# Reading a Minibinder Interface, Edit by Edit

The target is a YdhG-like domain-containing protein from Lactobacillaceae, and the sequence shown may be one domain of it.

Target sequence: MTTFAQYLAQIDSPTHRDQFAAVLQWVAQQDPQLTGVIKWNQPMFTAHGTFILGFFAAQHHFTVGPEQVIFDQFLPQIKAQSLKHGKKTFQIPFDQPVPYDLLGQLLQATLTLKATTTSFWWRG

Starting design, an 82-residue minibinder: DDAFFSEEEERDIIRKMLNAILSNNKENNEDADFVRKRARSLLASIDSKSSKEIKRELREIIKYLSGDDRDFASRMLDMFED

Here is the predicted structure of the unmutated complex.
């Protein structure tokens, strides 16, 4: 995807760059409604103008940021997979397999939740 | 040890936020002027300040943002809370 090319070029490790690019490409393929964009210098995906999922690449991991309500729903699975997490985001180390089943469930839950939403952020 | 982000990661994210703030606040009014001056100052000194000072100064800048910018910046800052 050319949308993320400049962001990806900032990742120093070619291996991490390719891994992160593969994740972003995989997300883009999960539903035709998903649109990849850069907002505030971070990759994210929207559907019909609403926020679905955001990403941030760091030196040793990337961070996944869903809506708070979706994060809360999936927190038990995040913990069960021993993924490091904060209040509303979690990390996937580049030296570990990507948990695509978890990401897929997050995406589908968010798309279902926000199917008729018109605001960019979930409001409750 | 329990920090969700390393200090280097926090600084990198905050640099990206500050650059976005500068790009988004080009109007010639008092709030935009304050935001730009504070964002440039923090960006120039970010490597010499503690994580606590950086986050405190960023919160002050966010107060002068409006609408979607404030909401987005606030949500991004929340990422640093464990």
């Amino acid at each position: 995807m050319t949308t993320f090319a400049q962001y990806l070029a900032q990742i120093d490790s070619p291996t991490h760059r390719d891994q992160f690019a593969a994740v972003l490409q995989w997300v883009a393929q999960q539903d035709p409604q998903l649109t990849g964009v850069i907002k505030w210098n971070q990759p994210m995906f929207t559907a019909h103008g609403t926020f679905i999922l955001g990403f941030f690449a760091a030196q040793h991991h990337f961070t996944v940021g869903p809506e708070q309500v979706i994060f809360d729903q999936f927190l038990p699975q995040i913990k069960a997979q021993s993924l490091k997490h904060g209040k509303k985001t979690f990390q996937i180390p580049f030296d570990q397999p990507v948990p695509y089943d978890l990401l897929g469930q997050l995406l589908q839950a968010t798309l279902t939740l926000k199917a008729t939403t018109t605001s960019f952020w979930w409001r409750g | 040890d329990d920090a969700f982000f390393s200090e280097e990661e926090e600084r990198d994210i905050i640099r990206k936020m500050l650059n976005a703030i500068l790009s988004n606040n080009k109007e010639n009014n008092e709030d935009a002027d304050f935001v730009r001056k504070r964002a440039r100052s923090l960006l120039a000194s970010i490597d010499s300040k503690s994580s606590k000072e950086i986050k405190r100064e960023l919160r002050e800048i966010i107060k002068y943002l409006s609408g979607d910018d404030r909401d987005f910046a606030s949500r991004m800052l929340d990422m640093f809370e464990d």

The structures here are predicted, and the binding outcomes are computed from those predicted interfaces; none of them is measured.

## Helices 1 and 4 at Trp40

The starting design serves as the first running best. The first edit pair is L65V/A73I. Leu65, in a binder loop, only just reaches the target's Trp40, while Ala73, on binder helix 4, packs against that same tryptophan. Computed for L65V/A73I: weaker binding to the target. Neither Val65 nor Ile73 is placed with confidence, so the running best stays. Ile is bulkier than Ala and may crowd Trp40, but the two edits came together and the blame cannot be divided.

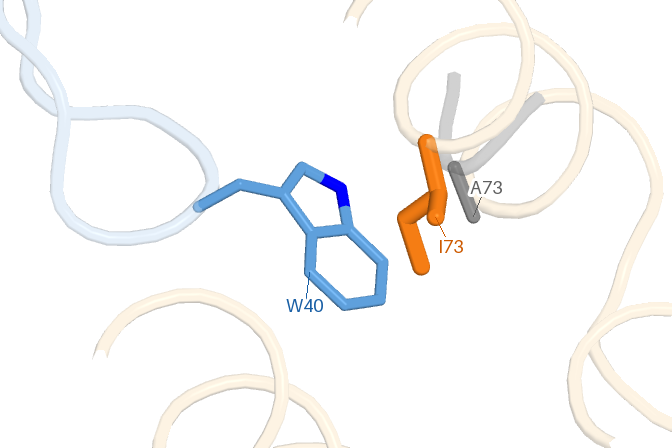
Close-up of A73I at the target's Trp40, with the old side chain in gray, the new one in orange and the target's residues in blue. Throughout, dashed lines are the polar contacts of just the one model drawn; the text follows the consensus of the predictions, so the two can differ.

The next design carries I21V. Ile21, on binder helix 1, also packs on Trp40. For the binder carrying I21V, the predicted association with the target is on par with the running best, and the edit is not kept. Val21 still packs on Trp40. Nearby, the binder's Asp69 gains a hydrogen bond to Trp40 while Lys16 loses its packing on the target's Asn41. Both side chains are greasy, which probably explains why one less carbon matters little.

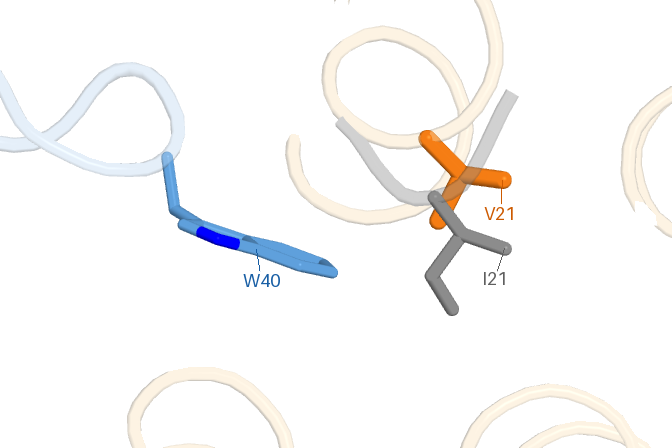
Close-up of I21V beside the target's Trp40.

## Helix 1 at Ala58 and His61

Glu9, on binder helix 1, packs on the target's Ala58 and hydrogen-bonds to His61. The edit is E9D. If we introduce E9D, what we should see, by prediction, is steady binding, and the running best is unchanged. Asp9 keeps the packing on Ala58 but loses the bond to His61. The negative charge remains, which may be what counts more here.

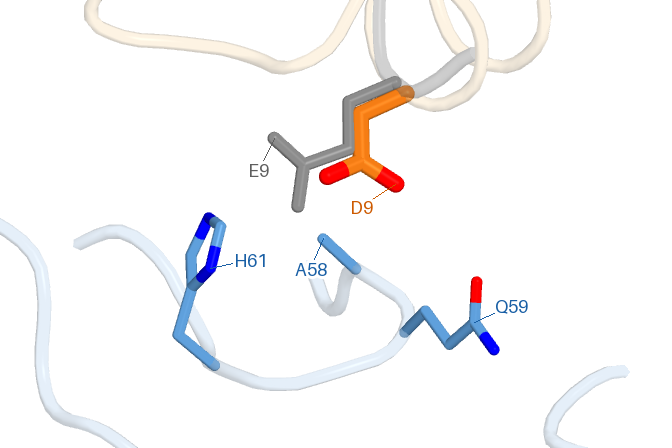
Close-up of E9D near the target's Ala58, Gln59 and His61.

The same Glu9, with the same two contacts, is now replaced through E9R. The binder bearing E9R is predicted to underperform the running best by a large margin, and it is set aside. Arg9 has no reliable placement against the target. The edit swaps a negative charge for a positive one, and that reversal is a likely reason for the loss.

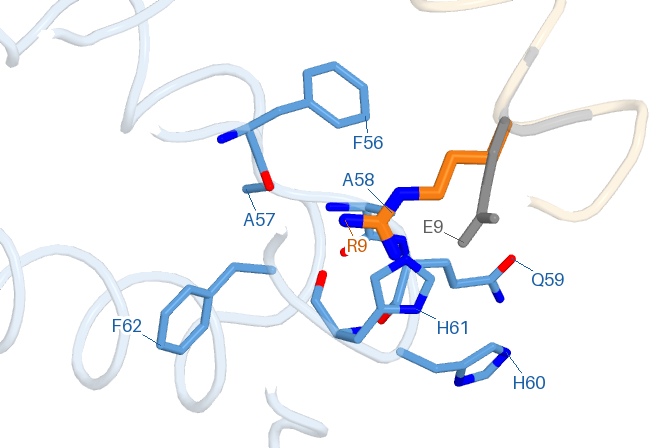
Close-up of E9R, laid onto the earlier design's pose, near the target's Ala58, Gln59 and His61.

A third replacement of Glu9 is E9W, which trades the acid for a large aromatic ring. E9W was evaluated computationally for its effect on binding to the target, and the call is unfavorable, so Glu9 stays. Trp9 does not settle into a trusted position. Like Arg, Trp lacks the acid that Glu and Asp share, which fits the three outcomes at this position.

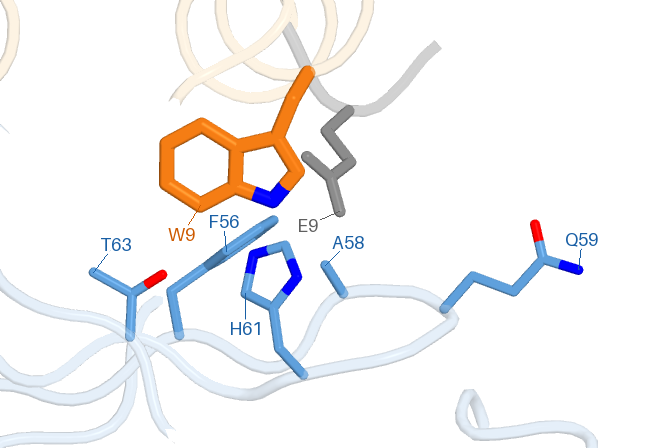
Close-up of E9W near the target's Phe56, Ala58 and His61.

## Helices 1 and 4 around Trp40 and Asn41

A73D returns to helix 4, where the binder's Ala73 packs on Trp40. What A73D does, basically, is reduce predicted binding, and by a lot; the running best keeps Ala73. The contact with Trp40 is no longer confidently modelled. Asp is charged where Ala is small and nonpolar, a poor match for an aromatic surface, and here the edit stands alone.

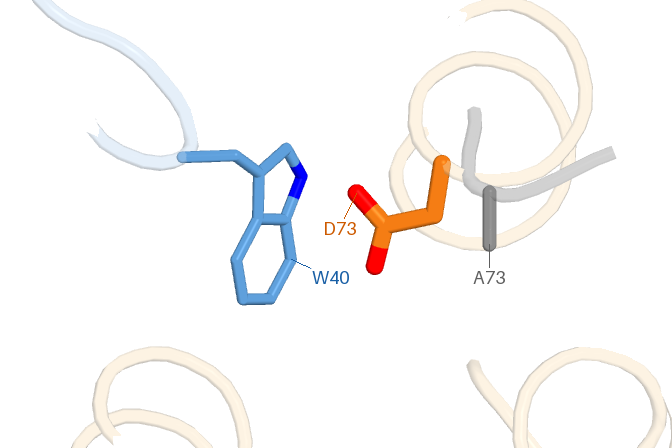
Close-up of A73D at the target's Trp40.

K16V/A73L changes both helices at once. Lys16, on helix 1, packs on the target's Asn41 and makes a hydrogen bond to it through its own backbone; Ala73 packs on Trp40. Computed for K16V/A73L: weaker binding to the target, so neither edit is carried forward. Val16 and Leu73 both lack a dependable pose. Leu's extra bulk may be unwelcome at Trp40, but the pair does not show which edit does the harm.

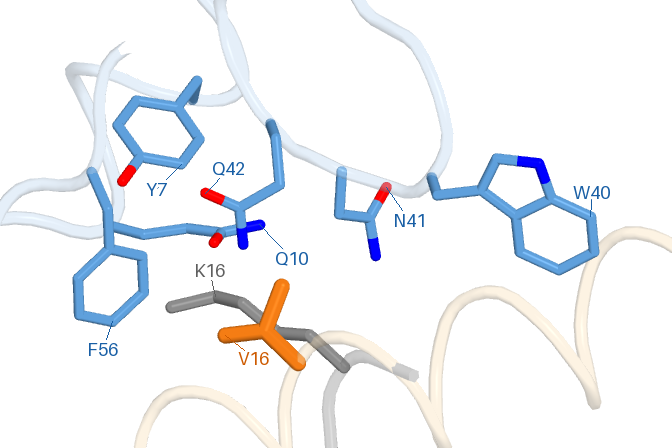
Close-up of K16V near the target's Tyr7, Trp40 and Asn41.

I21A/D69R alters two residues that both pack on Trp40: Ile21 from helix 1 and Asp69 from helix 4. For the binder carrying I21A/D69R, the predicted association with the target is strongly disfavored relative to the running best, which is retained. Neither new side chain is confidently placed. The pair shrinks one contact and reverses the charge of the other, and either change could contribute.

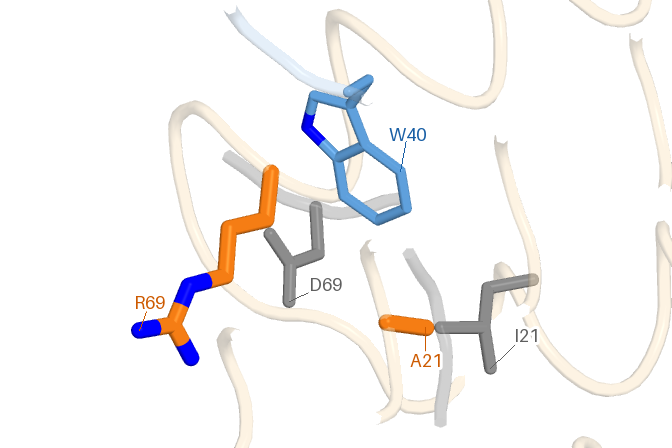
Close-up of I21A/D69R at the target's Trp40.

## The N-terminal loop and Phe56

F4Y/I13L pairs a loop edit with a helix edit. The binder's Phe4 packs on the target's Lys84, His85, Gly86, Thr89, Phe90 and Gln91, with a backbone hydrogen bond to Gln91. Ile13, on helix 1, packs on Phe56. If we introduce F4Y/I13L, what we should see, by prediction, is tighter binding, and this design becomes the running best. Tyr4 keeps most of the packing and the backbone bond, and its side chain adds hydrogen bonds to Thr89 and to the backbone of Thr89 and Phe90. Leu13 still packs on Phe56. The new polar contacts may help, but the pair leaves the credit open.

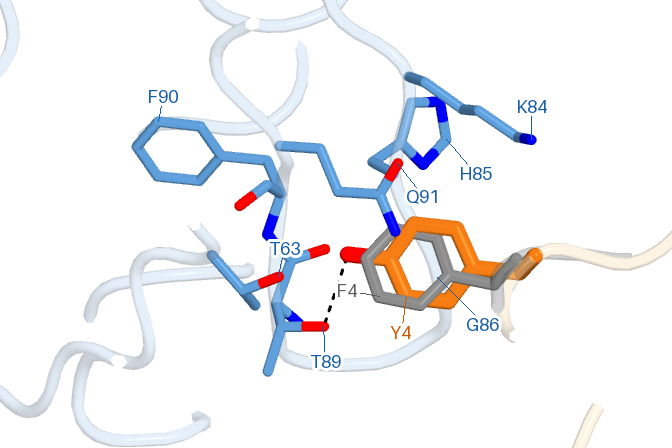
Close-up of F4Y near the target's Lys84, His85, Thr89 and Gln91.

Next to it in the loop, the binder's Phe5 packs on the target's Phe56, and the edit is F5I. The binder bearing F5I is predicted to perform like the running best, so Phe5 remains. Ile5 gives up Phe56 and makes only marginal contact with Gln91. The contacts alone do not explain why this costs so little.

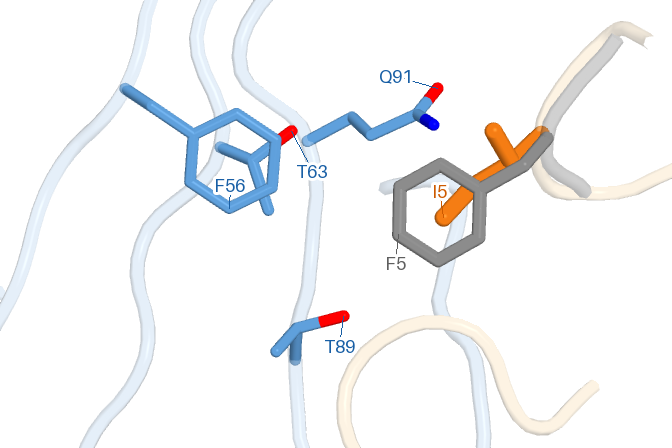
Close-up of F5I near the target's Phe56, Thr89 and Gln91.

## Helix 4 at Trp121 and Arg123

D71E/R75V changes two helix 4 residues. Asp71 makes only slight contact with the target's Trp121 and Arg123. Arg75 forms a salt bridge with Glu67, packs on Trp121 and hydrogen-bonds to the backbone of Trp122. D71E/R75V was evaluated computationally for its effect on binding to the target, and the call is neutral; neither edit is kept. Glu71 now packs on Trp121 and forms a salt bridge with Arg123, whereas Val75 retains only the packing on Trp121. A gain at one position may be offsetting a loss at the other.

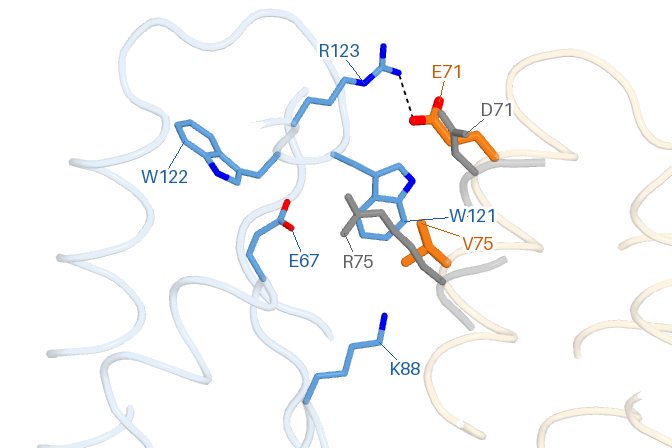
Close-up of D71E/R75V near the target's Glu67, Trp121 and Arg123.

D71E is then made alone, starting from the same slight contacts of Asp71 and with Arg75 intact. What D71E does, basically, is boost predicted binding, and it joins the running best. Glu71 again packs on Trp121 and pairs with Arg123, although the binder's Asp78 loses a salt bridge with Lys88. Glu's longer side chain probably reaches its positive partner better. Set beside the previous design, this also suggests that Arg75 is worth keeping.

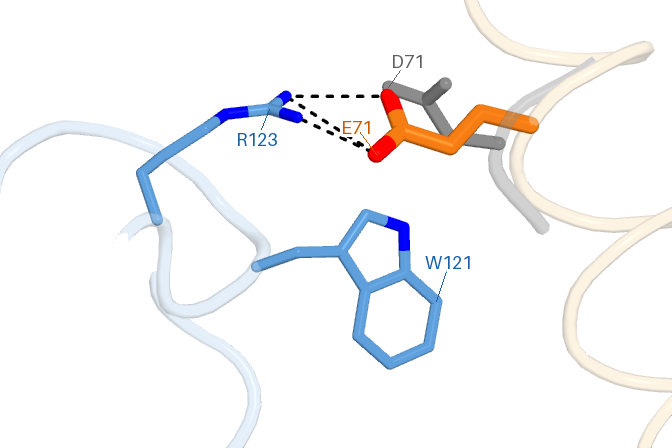
Close-up of D71E near the target's Trp121 and Arg123.

## The N-terminal loop and Trp40

Y4F takes the hydroxyl off Tyr4, which packs on Lys84, His85, Gly86, Thr89 and Gln91 and hydrogen-bonds around Thr89 and Phe90. Computed for Y4F: essentially unaltered binding to the target, so Tyr4 stays for now. Phe4 loses the side-chain hydrogen bonds but keeps the packing, the backbone bond to Gln91 and a contact with Phe90. The aromatic ring seems to matter more than the hydroxyl.

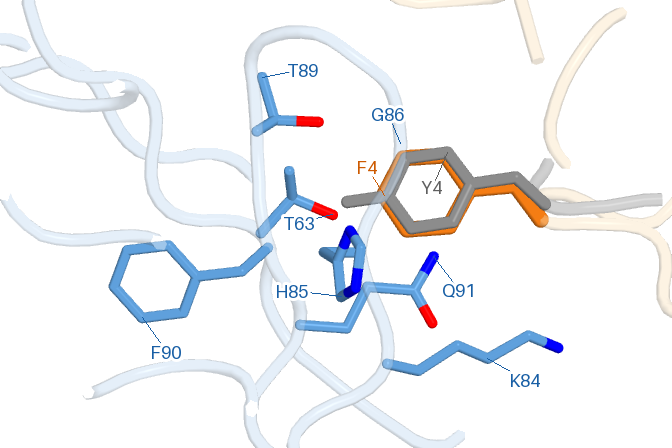
Close-up of Y4F near the target's Lys84, Thr89, Phe90 and Gln91.

D69E lengthens the helix 4 acid that packs on Trp40. For the binder carrying D69E, the predicted association with the target is heavily disfavored relative to the running best, which keeps Asp69. Glu69 still packs on Trp40 and has the same charge, so the listed contacts do not account for so large a drop.

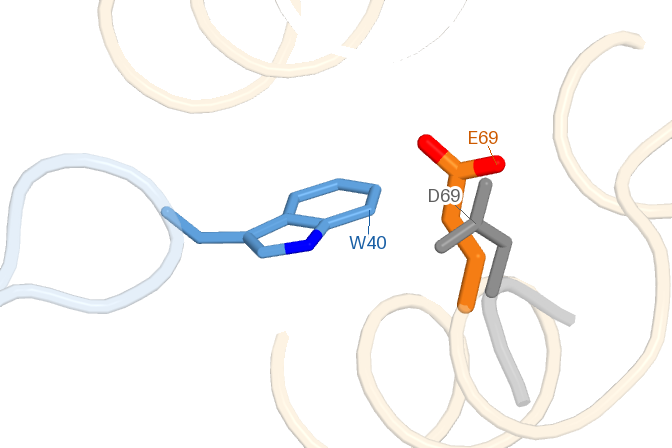
Close-up of D69E at the target's Trp40.

## Loop and helix 1 together

Y4F/E9D combines two edits already seen singly. Tyr4 has the contacts just described, and Glu9 packs on Ala58 and hydrogen-bonds to His61. If we introduce Y4F/E9D, what we should see, by prediction, is tighter binding, and both edits enter the running best. Phe4 keeps its packing and backbone bond, while Asp9 packs on Ala58 and hydrogen-bonds to the backbone of Gln59. Elsewhere, the binder's Met79 gains a backbone bond to Thr89, and Glu81 gains backbone pairing and packing with Lys87, as Asp82 loses its bond there. Each edit alone came out neutral, though in different backgrounds, so the gain belongs to the pair.

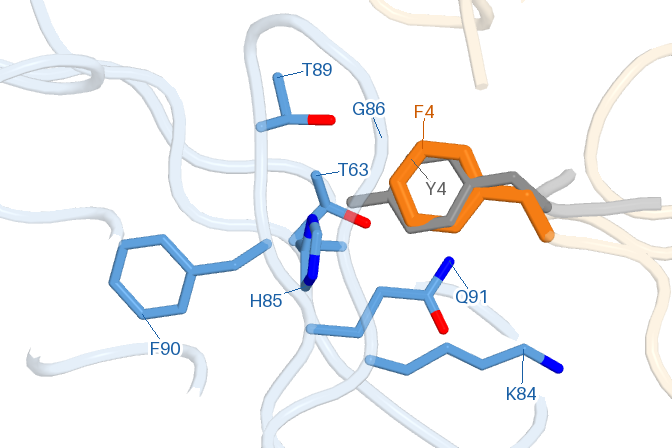
Close-up of Y4F near the target's Lys84, His85, Thr89 and Gln91.

D12L replaces an acid on helix 1 that has no steady contact with the target. The binder bearing D12L is predicted to outperform the running best and takes its place. Leu12 packs on the target's Phe56. A nonpolar side chain suits that aromatic neighbor, a plausible source of the gain.

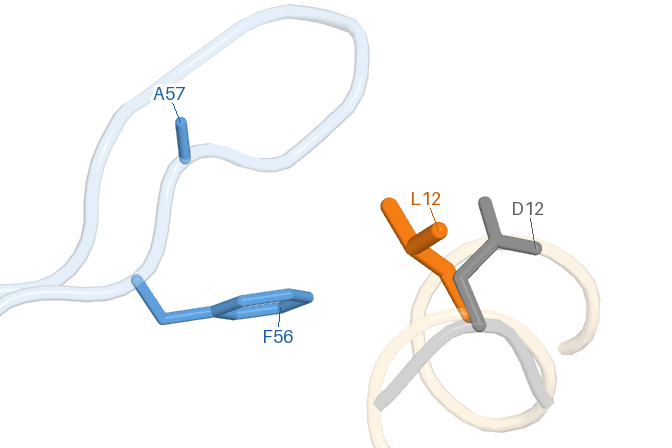
Close-up of D12L near the target's Phe56 and Ala57.

## The assembled design

This last design is the overall best, and it is predicted to bind far better than the starting one. It differs by E9D, D12L, I13L and D71E; position 4 has gone to Tyr and back to Phe.

Final design: DDAFFSEEDERLLIRKMLNAILSNNKENNEDADFVRKRARSLLASIDSKSSKEIKRELREIIKYLSGDDREFASRMLDMFED

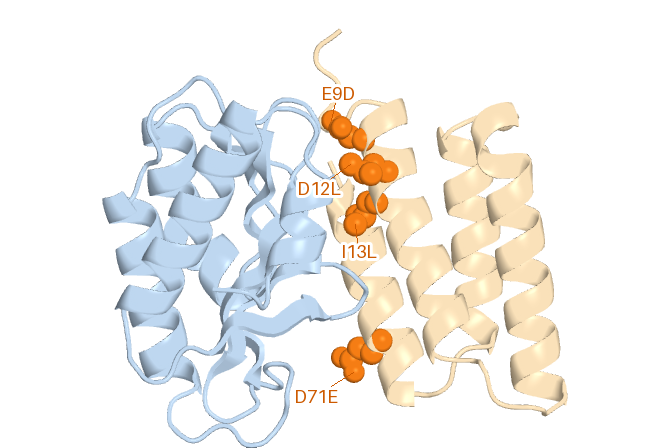
The whole final complex, with the target in pale blue, the binder in pale orange and the side chains that differ from the start as orange spheres.

## What this target wants from a binder

The predictions favor a close, mostly nonpolar fit around Trp40. Ala73 should stay small and uncharged: Asp fails alone, and Ile and Leu appear only in weaker pairs. Position 21 accepts Ile or Val, while Ala is untested alone. Asp69 is best left as it is, since even Glu is costly.

Near Ala58 and His61, position 9 calls for an acid, not Arg or Trp. Phe56 favors nonpolar neighbors, with Leu12 the clearest case; Leu13 fits too, though its own effect was never isolated. In the loop, position 4 works with an aromatic ring, Phe or Tyr, against the stretch from Lys84 to Gln91, and position 5 tolerates Phe or Ile.

At the far end of helix 4, Glu71 suits Arg123, and Arg75, which pairs with Glu67, appears worth preserving. The edits to avoid are charge reversals at position 9 and a charge at position 73. A preserved contact is no guarantee either, as D69E shows.